# Mutating an antibody against a Vibrio helix-turn-helix protein

Where a helix ends and turns into a loop, it exposes backbone groups that normally hydrogen-bond to water. This site combines such turns with charged side chains and small nonpolar patches, so a binder must replace the displaced water with suitable partners while fitting an uneven surface.

The target is a helix-turn-helix domain protein from Vibrio: MITIGERIKAARKAANLTVCDMLIPMGVSRSTYTAIERGKSDIKVTQLLKIADITNASFTYLATGEGYSSSQVSMINTLINNTMCGLSQIHTEVNKA

The starting binder is an antibody Fv: VH: EVQLVESGGGLVQPGGSLRLSCAASGFTLSDYSSHWVRQAPGKGLEWVASIREFSGFISYADSVKGRFTISADTSKNTAYLQMNSLRAEDTAVYYCARAVRVPIGSISILVMDYWGQGTLVTVSS VL: DIQMTQSPSSLSASVGDRVTITCRASQSSIYNYVAWYQQKPGKAPKLLIYSNSNLASGVPSRFSGSRSGTDFTLTISSLQPEDFATYYCQQDFDSSIWTFGQGTKVELK

Predicted starting complex, target first:
Amino acid sequence: MITIGERIKAARKAANLTVCDMLIPMGVSRSTYTAIERGKSDIKVTQLLKIADITNASFTYLATGEGYSSSQVSMINTLINNTMCGLSQIHTEVNKA
Amino acid sequence: EVQLVESGGGLVQPGGSLRLSCAASGFTLSDYSSHWVRQAPGKGLEWVASIREFSGFISYADSVKGRFTISADTSKNTAYLQMNSLRAEDTAVYYCARAVRVPIGSISILVMDYWGQGTLVTVSS
Amino acid sequence: DIQMTQSPSSLSASVGDRVTITCRASQSSIYNYVAWYQQKPGKAPKLLIYSNSNLASGVPSRFSGSRSGTDFTLTISSLQPEDFATYYCQQDFDSSIWTFGQGTKVELK
């Protein structure tokens, strides 16, 4: 069973991205990001959502290592879209300051 | 009704600059990714630049990297393409498109489901 | 960096003909998914098919798509007058690069 950090690294490499490419969108230092990939640091849900967005990896695959049926995918997409809309609203409000 | 309306095209001399706008209506721009695709006269489609909806991740085609800048203003529901150091080969109709994320097992793909009408940029002496 | 090669570059056909357009990826990938777009002169492209075989909303059932290895096929089972257009395949295999085929022009014979 590969770890969440190993799945994150694999997703980044499959997307043909370097560690450097992740830093600005993630808003983290290189050391913080490499600690996430190595499993040396906990990852926030918002950080994992950003990684999924950047790499085109499924959030659920990154989080759990498992694929989903068509019906499960439909339900999960609804939840992700609702969550990303809520997080996008929070991000917008914070950036107004 | 989903709409994307490009503006800002025109005639410009080599080395000049233009800023293209893509005004979105009928949806919230930040819920999707925004893409610029160009088409030179009589030629095929060429992807130019993208900005991802949630992360703000930006990517550029090699042919425009360092010269073009994509951005979005969520308060105006508008995406932008700042084009600097323009060359004759940048002459094209520039389309903006939104992309929706479609999950497929362990990955998602981005699909350009709505396009604007395009704006013509001509770079000529 | 995957290249997408379309064939033929153009074809002439009559109303009612079965038309097949092929797009070939330069290499195999676990993420071999393509979209197909239709473009009429002076108009923006319109999405027809995504994920190789799924019809976009409002697209007639005479359009279909399939994949065999690195070959992706768009088929129009019975060509209609409104189907004379240029067709493009496209993939976003790489998160940072989007690749279009060169296009296939379908003309009235």

All structures and binding effects described here are predicted by computation; none has been measured. Heavy- and light-chain residues carry the prefixes H: and L:, and target residues have none. Numbering is sequential along each chain rather than by an antibody convention.

At the start, heavy-chain loops CDR-H2 and CDR-H3 surround the helix end at Asp53 and run along the following loop, while light-chain CDR-L3 reaches toward Asn16.

## H:Phe54Val/L:Asp94Gln

The predicted verdict on H:Phe54Val/L:Asp94Gln is a binder roughly equivalent to the starting design. In CDR-H2, valine keeps the phenylalanine's packing against Leu49, Lys50 and Asp53 and adds a backbone hydrogen bond to Asp53, although neighboring residues lose some packing. In CDR-L3, glutamine gives up the aspartate's hydrogen bond to Asn16 and only grazes Ala15. Gains and losses may cancel, and the starting design is retained.

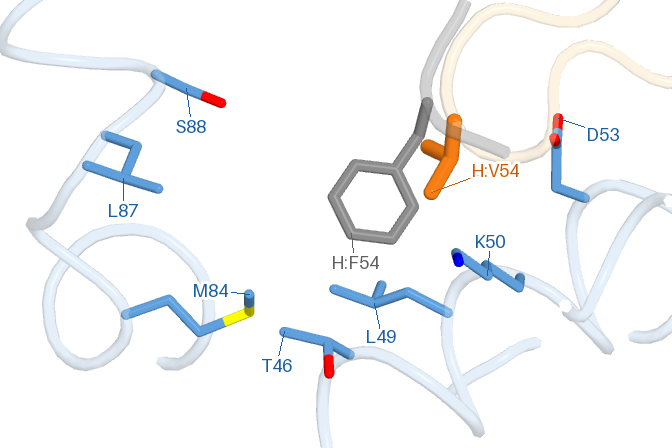
H:Phe54Val near Leu49, Lys50 and Asp53, with the old side chain gray, the new one orange and target residues blue. Only one of the repeated predictions is pictured each time, with dashes for its possible hydrogen bonds; the text goes by what most predictions agree on, which may be fewer bonds.

## H:Arg101Asn

Should H:Arg101Asn be adopted, the target is expected to be held far more weakly. This CDR-H3 arginine forms a salt bridge with Asp53 and hydrogen-bonds to the Asp53 backbone and to Asn56. Asparagine is polar but short and neutral, so it probably cannot reproduce that network. No reliable pose emerges, and the arginine stays.

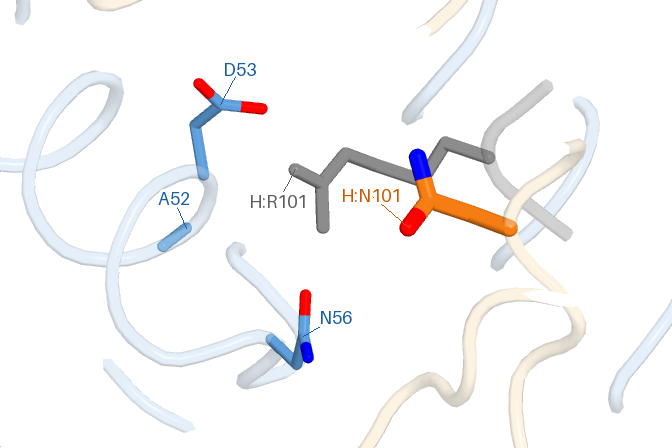
H:Arg101Asn near Ala52, Asp53 and Asn56.

## L:Ser96Arg

According to the structural model, L:Ser96Arg greatly increases binding. The CDR-L3 serine makes no lasting contact, whereas arginine hydrogen-bonds to the Asn16 backbone, packs against Leu17 and forms a salt bridge with Asp21. Its long, positively tipped side chain appears to suit a patch offering both nonpolar surface and oxygen acceptors. Elsewhere, H:Val100 gains packing on Ile80. This becomes the best design so far, and L:Arg96 is carried forward.

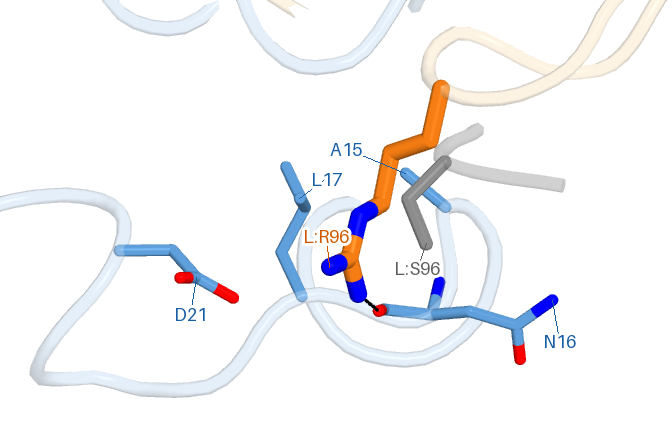
L:Ser96Arg near Asn16, Leu17 and Asp21.

## L:Phe93Tyr/L:Arg96Tyr

L:Phe93Tyr/L:Arg96Tyr is predicted to strongly disfavor complex formation. L:Phe93 only brushes Asn56, but L:Arg96 engages Asn16, Leu17 and Asp21, and a neutral tyrosine cannot replace its salt bridge. That loss is a plausible cause, although the variant has no dependable pose and the mutations are not tested separately. Both are discarded.

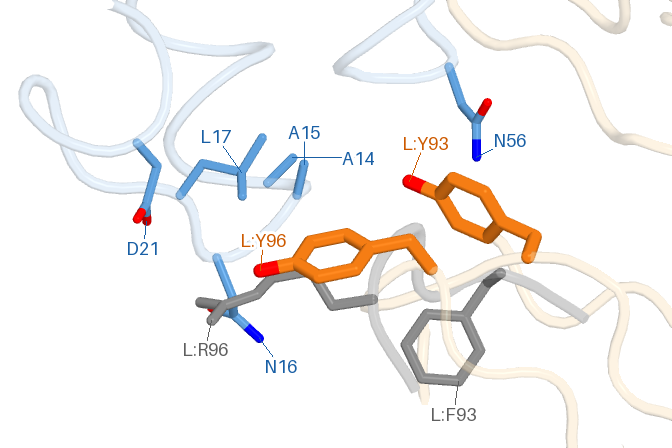
L:Phe93Tyr/L:Arg96Tyr near Asn16, Leu17, Asp21 and Asn56.

## L:Tyr50Trp/L:Ser95Thr

For L:Tyr50Trp/L:Ser95Thr, computed binding shows a loss relative to the best design so far. The framework tyrosine hydrogen-bonds to Asn81; tryptophan lacks its hydroxyl and packs on Asn77 instead. L:Ser95, now only lightly touching Ala15, Leu17, Ile54 and Asn56, becomes a threonine packed against Ala15, Thr55 and Asn56. H:Arg101 gains a hydrogen bond to the Ala52 backbone, while L:Tyr31 leaves Ala14. The new contacts apparently fail to repay the changes, and the pair is dropped.

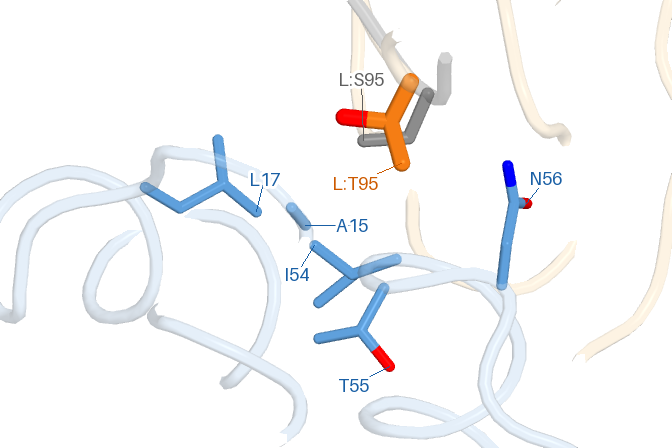
L:Ser95Thr near Ala15, Thr55 and Asn56.

## H:Arg101Asn/H:Ser106Ala

H:Arg101Asn/H:Ser106Ala is predicted to bind far more loosely than the best design so far, and it yields no trustworthy pose. H:Ser106 pairs backbone to backbone with Ser58 and packs on Tyr61, which alanine could in principle also do. Since H:Arg101Asn alone is already very damaging, losing the arginine's bonds to Asp53 and Asn56 could explain the result. The alanine's effect remains unknown, and neither mutation is kept.

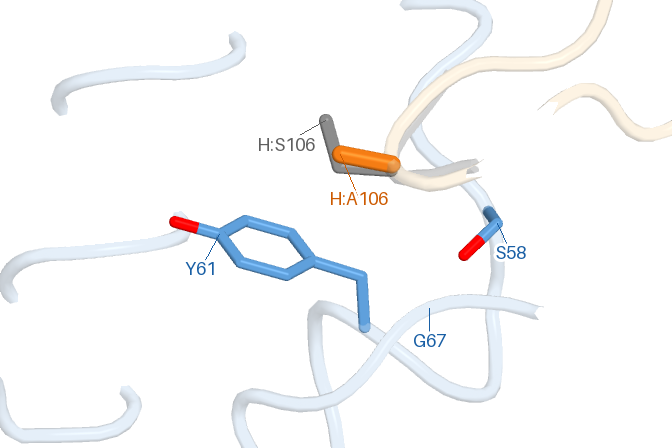
H:Ser106Ala near Ser58, Tyr61 and Gly67, with the variant overlaid on the earlier design's pose.

## H:Arg101Met

The predicted verdict on H:Arg101Met is a severely impaired binder. Methionine approaches arginine in length and flexibility but has neither its charge nor its hydrogen-bond donors, and no convincing pose forms. Together with the asparagine result, this suggests that Asp53 and Asn56 call for reach and a positive, hydrogen-bonding tip in the same side chain. Arginine is retained.

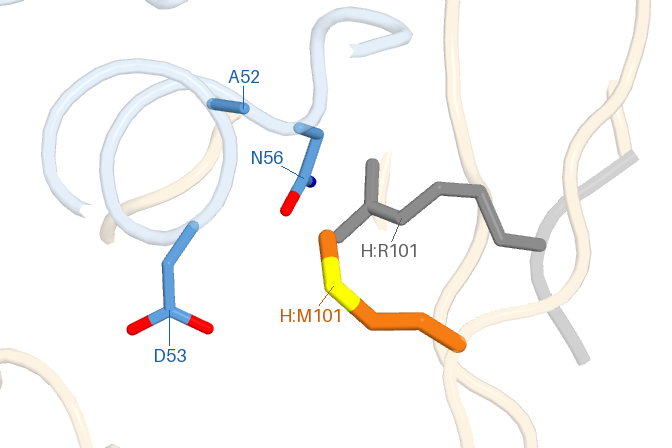
H:Arg101Met near Ala52, Asp53 and Asn56.

## H:Ser55Tyr

With H:Ser55Tyr, the binder is expected to hold the target much more weakly. This CDR-H2 serine nestles against Lys50, Asp53 and Ile54, hydrogen-bonding to Asp53 through both side chain and backbone. Tyrosine also has a hydroxyl, but carries it beyond a bulky ring that probably does not fit. The bound pose is uncertain, and serine stays.

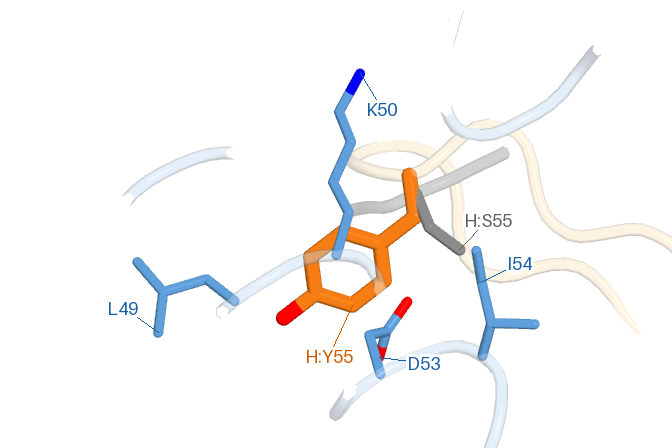
H:Ser55Tyr near Lys50, Asp53 and Ile54, with the variant superimposed on the earlier design's pose.

## H:Phe54Tyr/H:Phe57Ile

In the structural model, H:Phe54Tyr/H:Phe57Ile sharply decreases binding. Tyrosine preserves the packing on Leu49, Lys50 and Asp53, while isoleucine keeps Pro25 and Ile54 but loses Leu17. The pose shifts, and CDR-H3 trades packing on Ile80 and Tyr68 for hydrogen bonds to Ser70 and Ala57. H:Glu53 also comes close to the target's Asp53. Repulsion between these acids and the reduced nonpolar contact may both contribute, but neither mutation can be singled out. The pair is rejected.

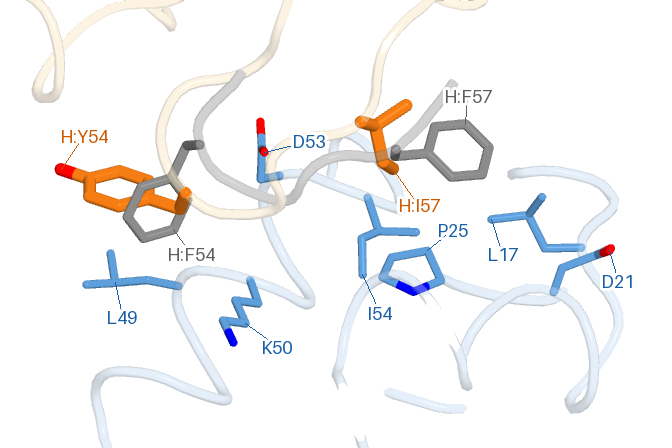
H:Phe54Tyr/H:Phe57Ile near Leu17, Pro25, Leu49, Lys50, Asp53 and Ile54.

## H:Val100Tyr/H:Arg101Val

H:Val100Tyr/H:Arg101Val is expected to make complex formation much less favorable. The original residues pack on Ile80 and bond to Asp53 and Asn56, respectively, and neither replacement holds a stable contact. The binder shifts, losing further contacts with Ile76, Ile80 and Asn81. The result fits the other arginine replacements, though the tyrosine may add its own cost. Neither mutation goes forward.

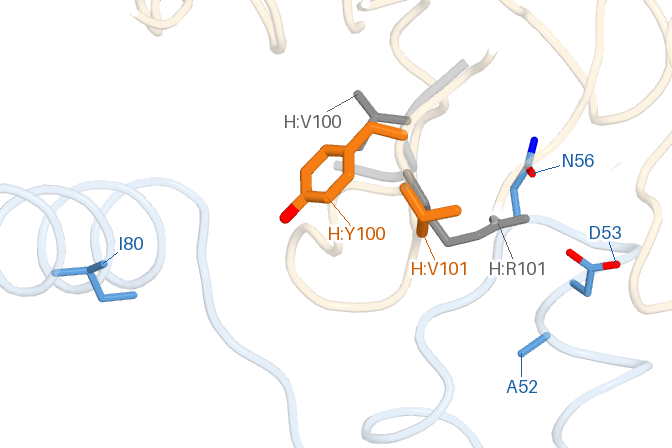
H:Val100Tyr/H:Arg101Val near Asp53, Asn56 and Ile80.

## L:Tyr31Lys

Modelled binding for L:Tyr31Lys falls below that of the best design so far. The CDR-L1 tyrosine packs on Ala14, whereas lysine finds no consistent partner. L:Asp94 regains its hydrogen bond to Asn16, but H:Arg52 loses packing on Asp53 and H:Val100 on Ile80. A broad ring seems more useful here than a flexible charged chain, so tyrosine remains.

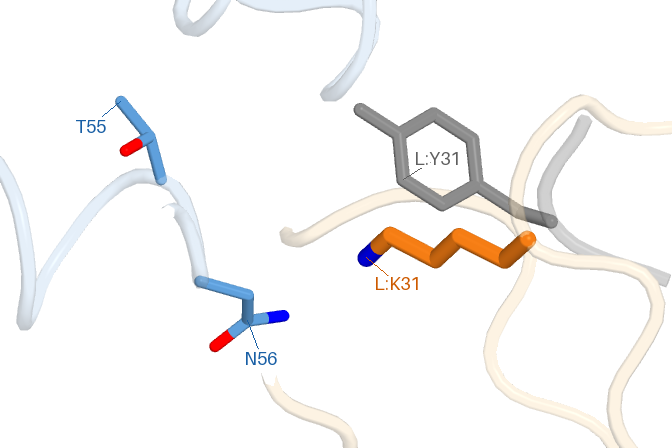
L:Tyr31Lys near Thr55 and Asn56, with the old binder overlaid on the new pose.

## L:Ser95Leu

L:Ser95Leu is predicted to be a looser binder than the best design so far. Serine lies lightly against Ala15, Leu17, Ile54 and Asn56, while leucine packs only on Asn56. As with threonine, firmer packing brings no benefit, which suggests that this recess suits a very small polar residue. Serine is kept.

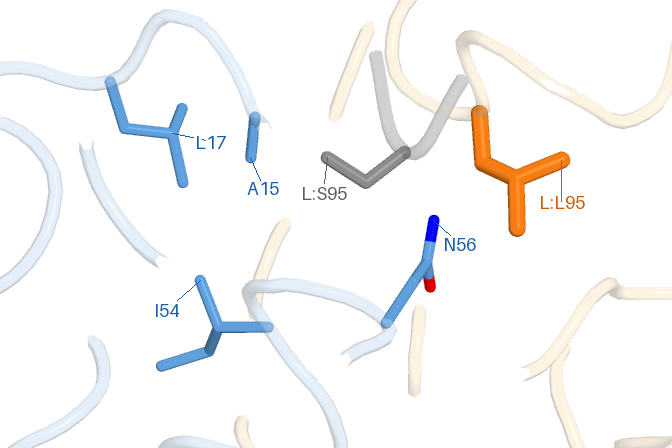
L:Ser95Leu near Ala15, Leu17, Ile54 and Asn56.

## H:Tyr114Phe/L:Tyr31Trp

The computed verdict on H:Tyr114Phe/L:Tyr31Trp is a binder about equal to the best design so far. In CDR-H3, phenylalanine loses the tyrosine's marginal contact with Thr83. In CDR-L1, tryptophan packs on Asn56 in place of Ala14, and elsewhere H:Val100 leaves Ile80. Unlike lysine, tryptophan keeps a ring against the target, which may explain why it is tolerated in this pair. With no clear gain, both tyrosines stay.

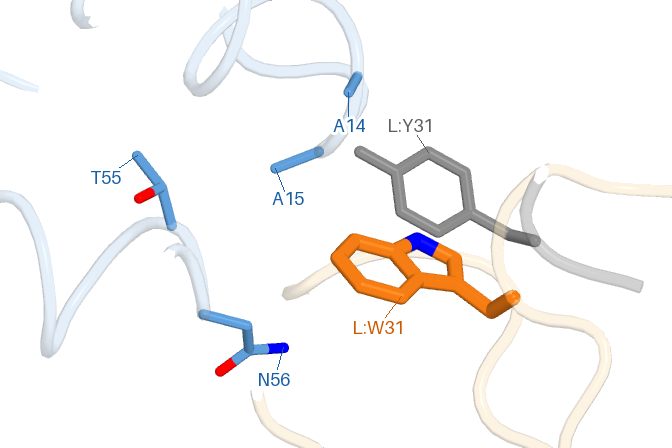
L:Tyr31Trp near Ala14 and Asn56.

## H:Phe54Arg/H:Tyr114Ser

Should H:Phe54Arg/H:Tyr114Ser be adopted, the predicted grip on the target becomes far weaker, with no well-defined pose. H:Phe54 covers Leu49, Lys50 and Asp53, whereas H:Tyr114 only skims Thr83. Arginine might pair with Asp53, but it would also put positive charge beside Lys50 and nonpolar Leu49. Alternatively, removing the ring from H:Tyr114 might unsettle CDR-H3. The causes cannot be separated, and both mutations are dropped.

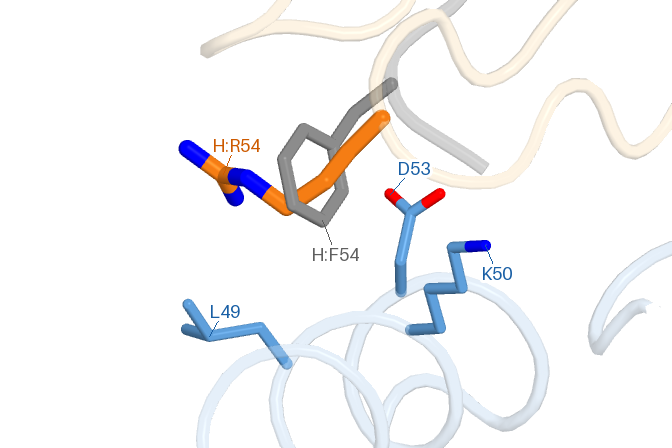
H:Phe54Arg near Leu49, Lys50 and Asp53.

## L:Ala56Tyr/L:Ser95Ile

According to the model, L:Ala56Tyr/L:Ser95Ile decreases binding. The CDR-L2 alanine has no regular contact, and tyrosine merely grazes Asn81. Isoleucine turns the serine's light contacts into packing on Ala15, Leu17 and Asn56, but the pose shifts, breaking the L:Tyr50 hydrogen bond to Asn81 and the H:Val100 contact with Ile80. Extra bulk at L:Ser95 may be displacing the binder, though the tyrosine could share responsibility. Neither is retained.

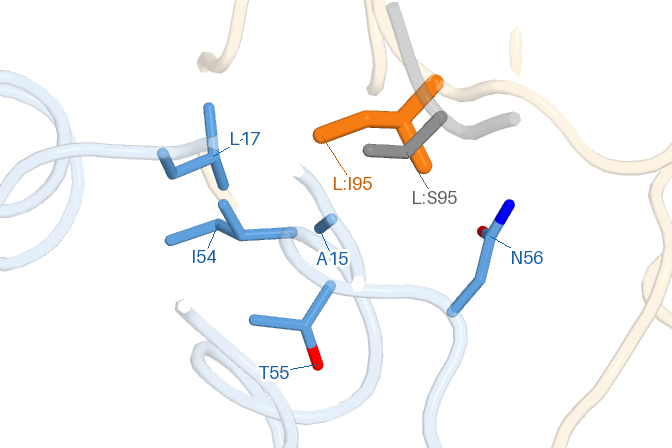
L:Ser95Ile near Ala15, Leu17 and Asn56.

## H:Ile104Leu/H:Ser106Asn

H:Ile104Leu/H:Ser106Asn is predicted to favor complex formation. In CDR-H3, leucine lightly touches Ser70 and Val73, where isoleucine has no sustained contact. Asparagine keeps the serine's backbone pairing with Ser58 and packing on Tyr61. It also packs on Gly67 and Tyr68 and hydrogen-bonds to the Tyr68 backbone through both its own backbone and its side chain.

The pose shifts, costing H:Val100 and H:Val102 their packing on Ile80 and H:Pro103 its packing on Tyr68. An amide is well suited to exposed loop backbone and plausibly outweighs these losses, but its contribution is not isolated from the leucine's. Both mutations join L:Arg96 in the new best design so far.

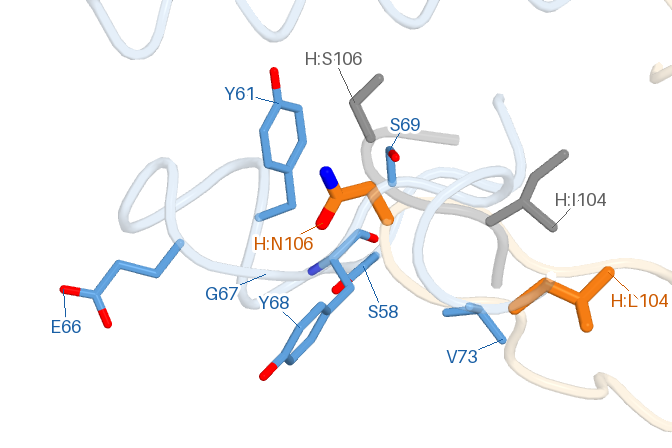
H:Ile104Leu/H:Ser106Asn near Ser58, Tyr61, Gly67, Tyr68 and Val73.

## H:Gly105Leu/H:Asn106Tyr

For H:Gly105Leu/H:Asn106Tyr, predicted binding shows a large loss relative to the best design so far. Glycine only brushes Ser58, Tyr68 and Val73, while leucine packs on Ser69 and pairs with the Tyr68 backbone. Tyrosine retains Ser58, Tyr61 and Gly67 but loses all of the asparagine's contacts with Tyr68. The pose moves, and L:Phe93 loses packing on Asn56. Losing the amide, the glycine's flexibility or both may be responsible. The pair is discarded.

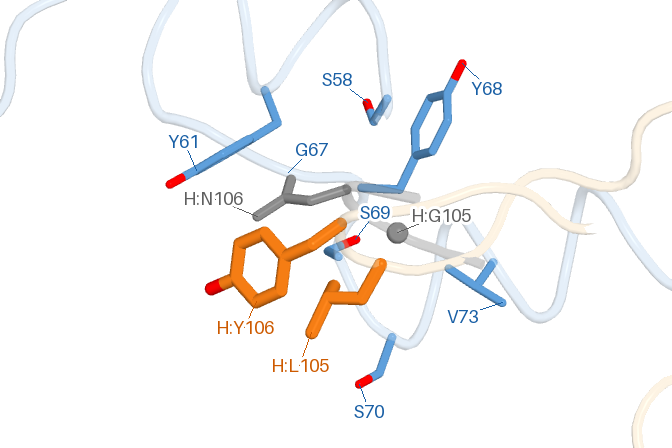
H:Gly105Leu/H:Asn106Tyr near Ser58, Tyr61, Gly67, Tyr68 and Ser69, with the old binder superimposed on the new pose.

## H:Phe54Trp

H:Phe54Trp is predicted to bind more loosely than the best design so far. Tryptophan covers the same Leu49, Lys50 and Asp53 as phenylalanine, but neighboring H:Ser55 loses its packing on Lys50 and its backbone hydrogen bond to Asp53. The larger ring may push CDR-H2 out of position, a cost that a new hydrogen bond from L:Tyr33 to the Ser70 backbone apparently does not offset. Phenylalanine stays.

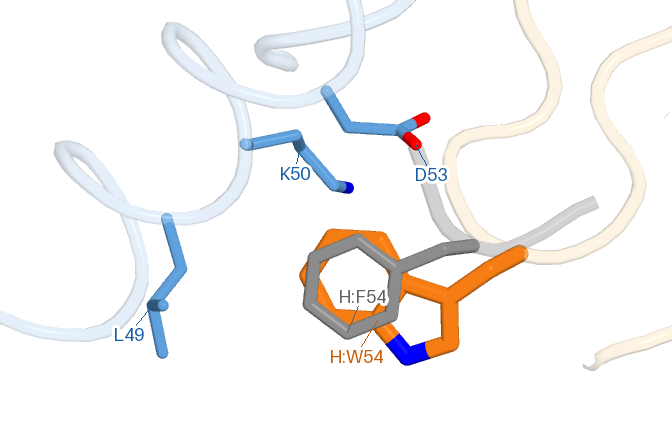
H:Phe54Trp near Leu49, Lys50 and Asp53.

## What the target wants from a binder

The best design overall carries L:Ser96Arg/H:Ile104Leu/H:Ser106Asn. It is predicted to bind far better than the starting design, with moderate confidence in the modelled interface.

Its sequence is: VH: EVQLVESGGGLVQPGGSLRLSCAASGFTLSDYSSHWVRQAPGKGLEWVASIREFSGFISYADSVKGRFTISADTSKNTAYLQMNSLRAEDTAVYYCARAVRVPLGNISILVMDYWGQGTLVTVSS VL: DIQMTQSPSSLSASVGDRVTITCRASQSSIYNYVAWYQQKPGKAPKLLIYSNSNLASGVPSRFSGSRSGTDFTLTISSLQPEDFATYYCQQDFDSRIWTFGQGTKVELK

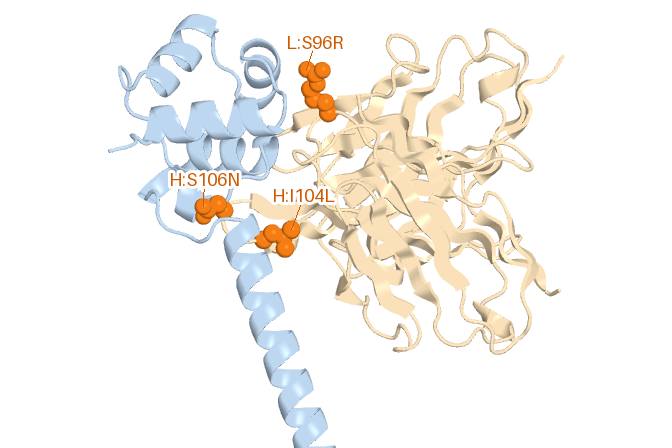
The final complex, with the target pale blue, the binder pale orange and side chains that differ from the start shown as orange spheres.

The predictions favor a polar core around Asp53 and Asn56. H:Arg101 supplies reach, charge and hydrogen-bond donors, supported by H:Arg52, the small H:Ser55 and backbone pairing from H:Ser108. Beside this core, H:Phe54 covers Leu49 and Lys50, and H:Phe57 covers Leu17, Pro25 and Ile54. Nonpolar side chains no larger than phenylalanine look safest at H:Phe54.

At the edges, the predictions favor side chains that hydrogen-bond to exposed target backbone. H:Asn106, introduced together with H:Leu104, does this at Tyr68. L:Arg96 does it at Asn16 while packing on Leu17; its salt bridge to Asp21 is not seen in the final model, so the benefit may not depend on charge pairing alone. A small serine is preferred at L:Ser95, and an aromatic ring at L:Tyr31.

The changes to avoid, on these predictions, are replacing H:Arg101 or L:Arg96 with neutral residues and adding bulk at H:Phe54, H:Ser55, L:Ser95 or the H:Gly105/H:Asn106 pair. Extra packing seems to help little when it disturbs the hydrogen bonds around it.